The starting design is a three-helix minibinder set against an Hpt domain-containing protein from Massilia glaciei.

Target: MVSLMSRGFSEPQENAMTPTDLPAACGDAPEGSPAAILDTEEGLDRVMGNRALYARMLRRFRAEYEGFSAALGVVLGAGETERAKRQAHTLKGAAGMIGACRVHQQAGALEDAIGGVAGAGLWQPELAKLDRELGLALRALDGALGDKSGPGAIG

Starting design: MSRREYYARRLARYFRENFRDSERELERMVEYMRELADEEPDEEAVRFVREFYRLVLEELRRQ

Predicted structure:
């Protein structure tokens, strides 16, 4: 007899009320409010509460984006702006899907800076901000994966 | 609206607001999720990926 209880599977109820109080995905944060480093509720909602699938998304994100800011800096320093723009674009999408809202926003800002929309050639400060935010998100991601599930941490 | 419709609408909005070619980006995401589900095959996950993101696409096209 395995330890899994099929009746304990936490599929949410279908009769939920109209969720008028829930904001849209990343990018709808009020002005002046700090966006979440990692909004796991938002990320779980992308997979309708499937925790195993969400955990796999987080692990793949960690594997794919560790060291990404440094790698992107090399591409940008080589003048390969179209490739860098595509890479920033891809990170923006992946971050939004897992609920890494600040990375999502900063990757978008970097993508715009690479395109020269806001002041051509000023991508260096946006990349530095992205590196900081990505580091924060990867650390939060480790916490969300339960690598440190102390008795009092999850009530 | 149903809970599934609610989340599909939210996700469609995410793609619409954040990508110029939102349908192509959703297709990329579906490909990614399919690959993820296939790494450790789970009938529930495979069915979910096929069914839920089809609803997301329908919601995206509604706008």
């Amino acid at each position: 007899m395995v330890s899994l209880m099929s009746r304990g599977f936490s599929e949410p109820q279908e009769n939920a009320m109209t969720p008028t109080d829930l904001p849209a995905a990343c990018g709808d944060a009020p002005e002046g409010s700090p966006a979440a480093i990692l909004d796991t509720e938002e990320g779980l909602d992308r997979v309708m509460g499937n925790r195993a699938l969400y955990a796999r998304m987080l692990r793949r994100f960690r594997a794919e984006y560790e060291g990404f800011s440094a790698a992107l800096g090399v591409v940008l320093g080589a003048g390969e702006t179209e490739r860098a723009k595509r890479q920033a674009h891809t990170l923006k999408g992946a971050a939004g899907m897992i609920g890494a809202c600040r990375v999502h926003q900063q990757a978008g800002a970097l993508e715009d800076a690479i395109g020269g929309v806001a002041g051509a050639g000023l991508w260096q400060p946006e990349l530095a901000k992205l590196d900081r935010e990505l580091g924060l998100a990867l650390r939060a991601l480790d916490g969300a994966l339960g690598d440190k599930s102390g008795p009092g941490a999850i009530g | 609206m149903s809970r599934r419709e609610y989340y599909a609408r939210r996700l469609a909005r995410y793609f619409r607001e954040n990508f110029r070619d939102s349908e192509r980006e959703l297709e990329r995401m579906v490909e990614y999720m399919r690959e993820l589900a296939d790494e450790e095959p789970d009938e529930e996950a495979v069915r979910f990926v096929r069914e839920f993101y089809r609803l997301v696409l329908e919601e995206l096209r509604r706008q």

Binder helix 1 runs along the target's D45, M48 and M97. Helix 2 covers target L53, R56, M57 and R60, while helix 3 meets target V47 and M48. All structures and outcomes here come from computation, not experiment. Each step mutates the binder and is compared with the baseline, the best design so far.

## Step 1: positions 36 and 39

Q: How do L36→F and E39→Q, both in helix 2, fare?

A: The variant ranks far lower, with no reliable placement on the target. Binder L36 nestles among target L53, R56, M57 and R60, where a ring may be too bulky. Neutral glutamine also cannot replace E39's salt bridge to target R60. Either change could be responsible.

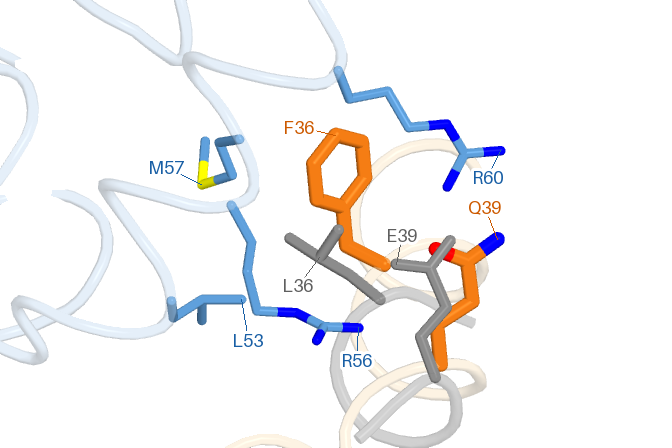
L36→F and E39→Q beside target L53, R56, M57 and R60, with old side chains gray, new ones orange and target residues blue. Throughout, dashed lines are the polar contacts of just the one model drawn; a bond that most other predictions lack is treated as absent in the text.

## Step 2: positions 15 and 19

Q: What follows from F15→Y in helix 1 and F19→V in the adjoining loop?

A: The pair ranks lower. Y15 loses the phenylalanine's contact with target M97, and the smaller V19 gives up target H89 and G93, only grazing H104. The binder shifts, perhaps because these nonpolar rings help seat it.

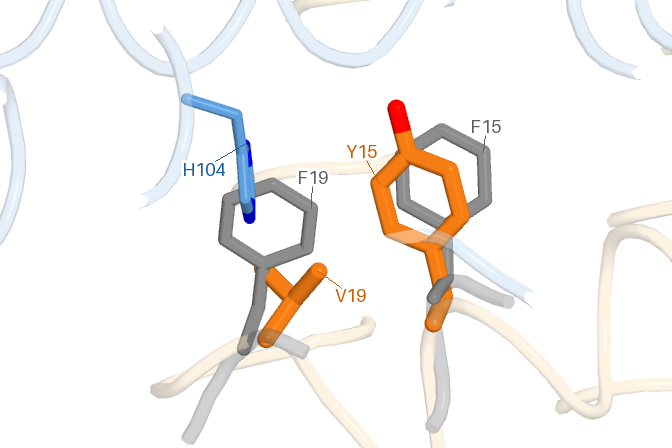
F15→Y and F19→V with target H104.

## Step 3: positions 40 and 52

Q: Where does the loop mutation E40→Y land when paired with F52→L in helix 3?

A: It ranks far lower, and no dependable complex emerges. In the baseline, E40 only brushes target R56, while F52 rests against target M48. Removing the acid or shrinking the ring could each be costly.

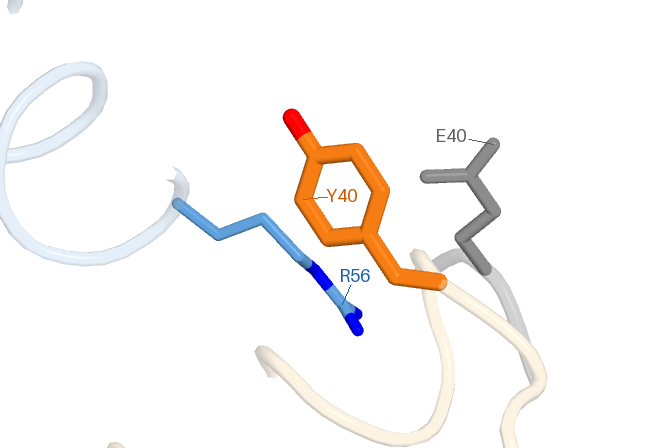
E40→Y with target R56.

## Step 4: position 6

Q: What does Y6→F do in helix 1?

A: It ranks about level with the baseline and is not kept. Neither ring holds a lasting contact with the target, so the hydroxyl appears dispensable.

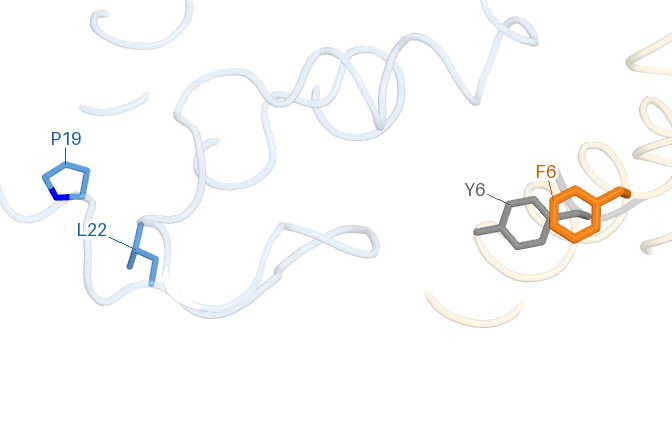
Y6→F with target P19 and L22.

## Step 5: position 7

Q: How does Y7→H, also in helix 1, compare?

A: Histidine ranks lower. Tyrosine spans target D45 and M48, whereas the smaller ring reaches only M48. That reduced coverage may explain the drop.

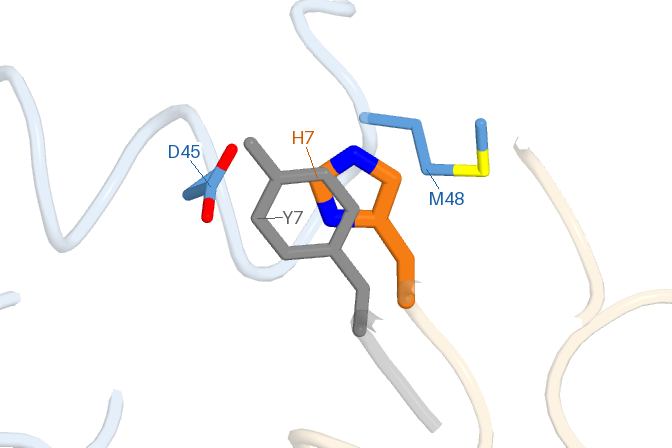
Y7→H with target D45 and M48.

## Step 6: positions 25 and 40

Q: What comes of E25→Q in helix 2 with E40→D in the following loop?

A: Together they rank lower. Q25 loses the glutamate's hydrogen bond to target H89. A backbone hydrogen bond to target R56 appears at D40, but another disappears at binder A37. The lost H89 bond is a plausible cause, though not an isolated one.

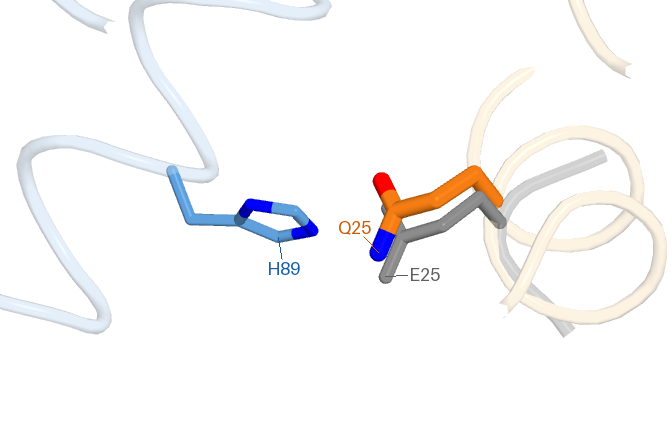
E25→Q with target H89.

## Step 7: position 4

Q: What happens with R4→F, near the start of helix 1?

A: The design ranks lower. Both side chains lie against target M48, but the binder settles differently with phenylalanine. The contacts offer no clear explanation.

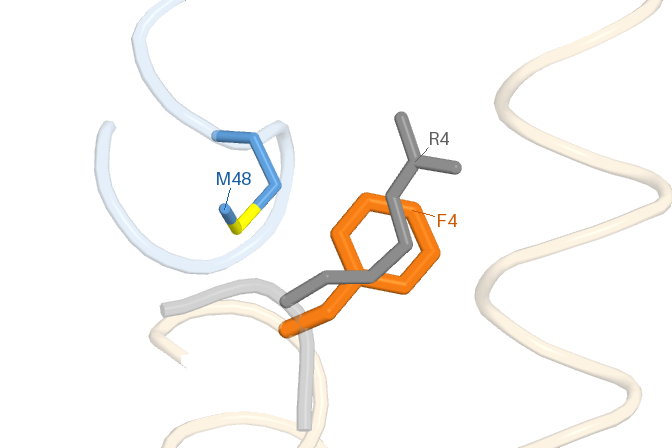
R4→F with target M48.

## Step 8: positions 6 and 40

Q: How does Y6→R do alongside E40→D?

A: This combination ranks lower. R6 reaches target P19, and D40 forms a salt bridge and a backbone hydrogen bond with target R56, as the binder moves. These gains do not account for the drop, and added contacts evidently need not mean a better design.

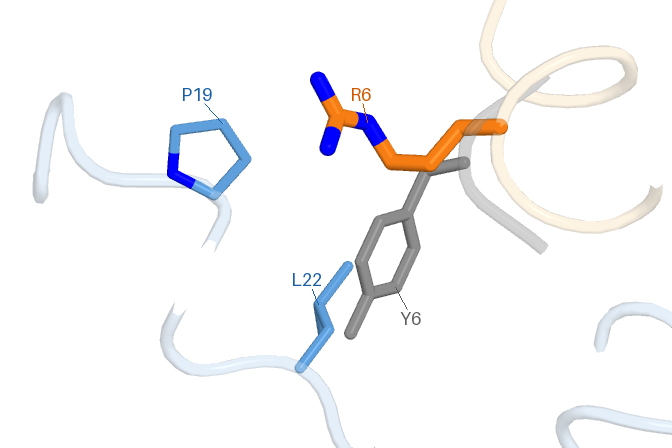
Y6→R with target P19 and L22.

## Step 9: positions 6 and 36

Q: What results from Y6→F together with L36→I?

A: The pair ranks higher and becomes the baseline. F6 still has no regular target partner. I36 keeps the contacts with target R56, M57 and R60 but lets go of L53, while binder R3, F19 and M29 gain target M48, K92 and G93, respectively. Since Y6→F alone changes little, isoleucine is the likelier contributor, perhaps because its branched shape seats the helix better.

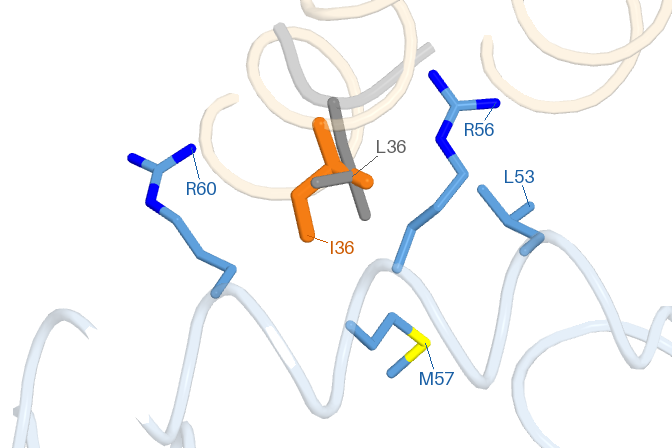
L36→I with target L53, R56, M57 and R60.

## Step 10: position 7

Q: How does Y7→K fare?

A: Lysine ranks far lower, leaving the binder's placement uncertain. Although it could in principle pair with target D45, its flexible, charged chain probably cannot replace the broad ring lying across D45 and M48.

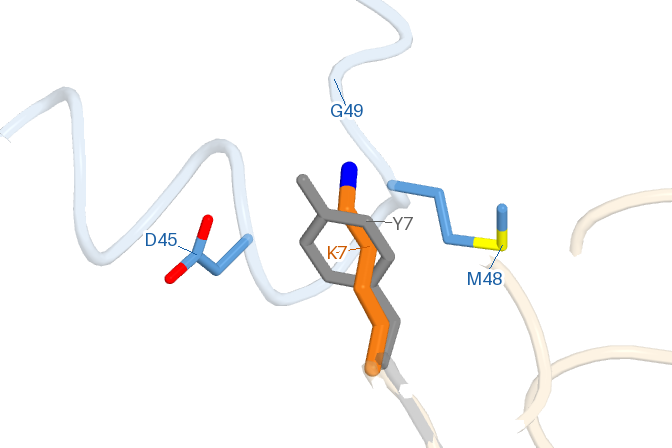
Y7→K with target D45, M48 and G49.

## Step 11: position 49

Q: What is the effect of V49→L in helix 3?

A: The result ranks far lower. Leucine presses on target L53, which valine only skims, but the binder shifts and its Y14 loses target R46. The extra bulk may push the helices out of their earlier fit.

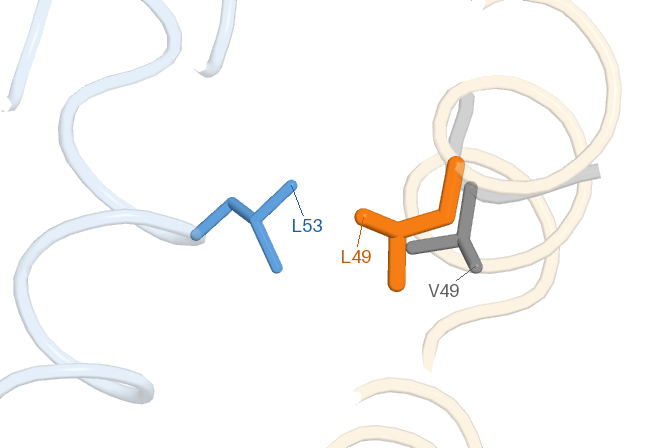
V49→L with target L53.

## Step 12: position 19

Q: Where does F19→Y, in the first loop, place the design?

A: It ranks higher, and Y19 is carried forward. The ring stays against target K92 but leaves H89 and G93. Binder Y32 gains target A94, while binder N18 loses its backbone hydrogen bond to K92. A hydroxyl may suit this partly polar edge, but the contacts do not make the benefit clear.

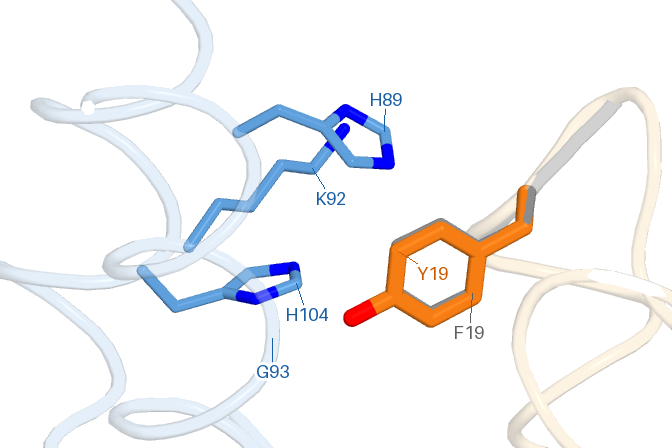
F19→Y with target H89, K92, G93 and H104.

## Step 13: positions 7 and 19

Q: What do Y7→D and Y19→H do together?

A: They rank far lower. D7 retains target M48 but loses D45, whose like charge may repel it, and H19 no longer holds target K92. The binder moves, and its F15 leaves target M97. Both tyrosines are replaced at once, so the blame cannot be divided.

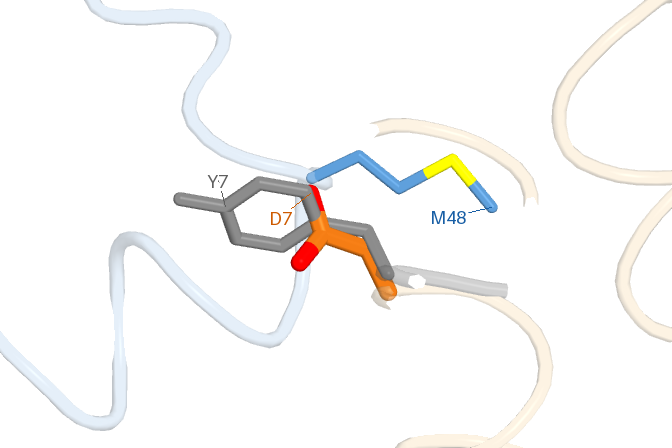
Y7→D with target M48.

## Step 14: positions 25 and 32

Q: How do E25→D and Y32→R in helix 2 compare with the baseline?

A: This variant ranks higher, and both mutations stay. The shorter D25 preserves the hydrogen bond to target H89. R32 trades tyrosine's packing against target R60 and A94 for a salt bridge with target E64, despite sitting near the positive R60. Binder R13 also gains a hydrogen bond to the backbone of target L22. The new charge pair may help, but neither mutation is tested alone.

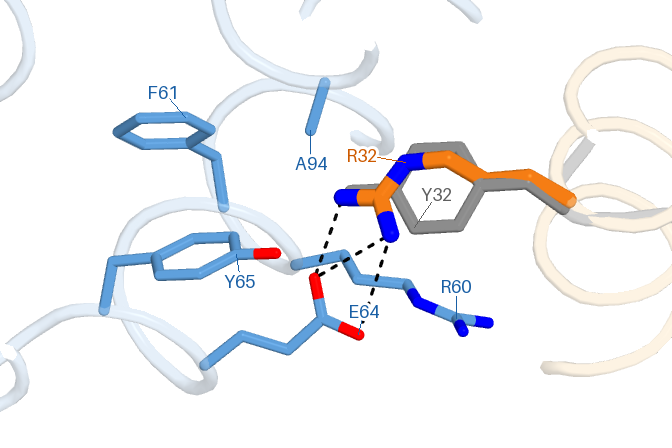
Y32→R with target R60, E64 and A94.

## Step 15: positions 33 and 52

Q: What follows from M33→K in helix 2 and F52→Y in helix 3?

A: The design ranks far lower and finds no convincing position. Binder M33 sits among target L53, M57 and M97, a greasy patch likely to reject a charge. Y52 also adds a polar group to the ring that meets target M48, so both are suspects.

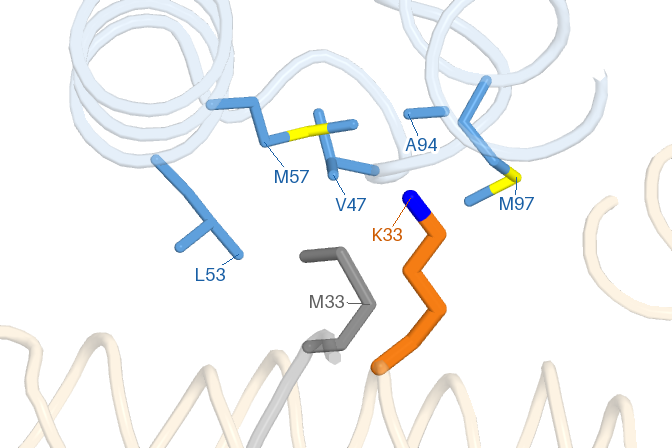
M33→K with target L53, M57 and M97.

## Step 16: positions 15 and 40

Q: How does F15→L fare with E40→T?

A: The pair ranks far lower, without a trustworthy model of the complex. Leucine may cover target M97 less well than F15 does. E40 now bonds to target R56 through the backbone, which threonine could also do, but its negative charge is gone.

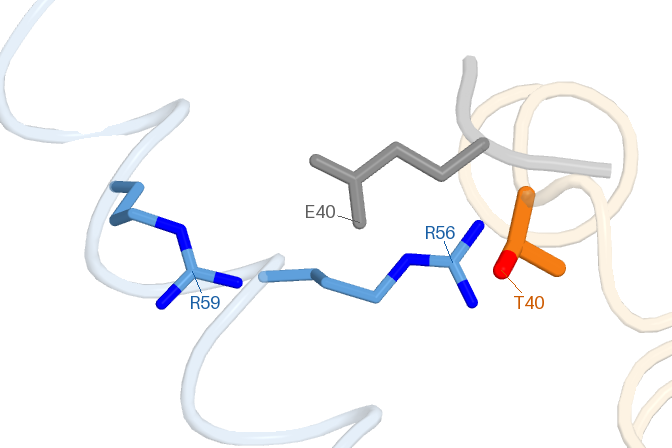
E40→T with target R56 and R59.

## Step 17: positions 19 and 36

Q: What comes of Y19→I with I36→E?

A: These rank far lower, and the docking is unresolved. Isoleucine removes the ring now lying against target K92, G93 and H104. Glutamate might seem suited to target R56 and R60, but it replaces a nonpolar side chain that also touches M57. Either loss may matter.

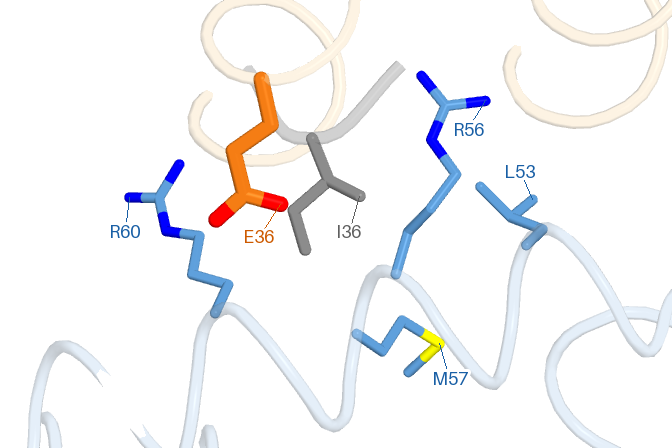
I36→E with target L53, R56, M57 and R60.

## What this target wants

The best design comes from step 14 and ranks far higher than the start, carrying Y6→F, F19→Y, E25→D, Y32→R and L36→I.

Final design: MSRREFYARRLARYFRENYRDSERDLERMVERMREIADEEPDEEAVRFVREFYRLVLEELRRQ

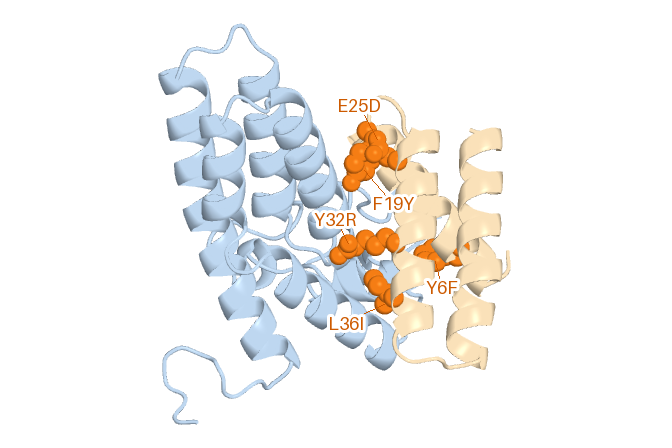
The final complex, with the target pale blue, the binder pale orange and side chains that differ from the start as orange spheres.

The predictions favor a nonpolar center: binder F15, M33 and I36 on the patch formed by target L53, M57 and M97, with F48 and F52 against target M48. They also favor tyrosine at binder position 7, across target D45 and M48, and at 19, beside target K92.

Around that center, the favored design matches polar partners. It has an acid at 25 for target H89, acids at 35 and 39 for target R60, and arginines at 10 and 32 for target D45 and E64.

The predictions disfavor smaller or charged replacements for binder Y7, phenylalanine at 4 and extra bulk at 49. Charges at 33 or 36, a ring at 36, and replacements for F15, E40 or F52 also look best avoided, though that evidence comes only from paired mutations.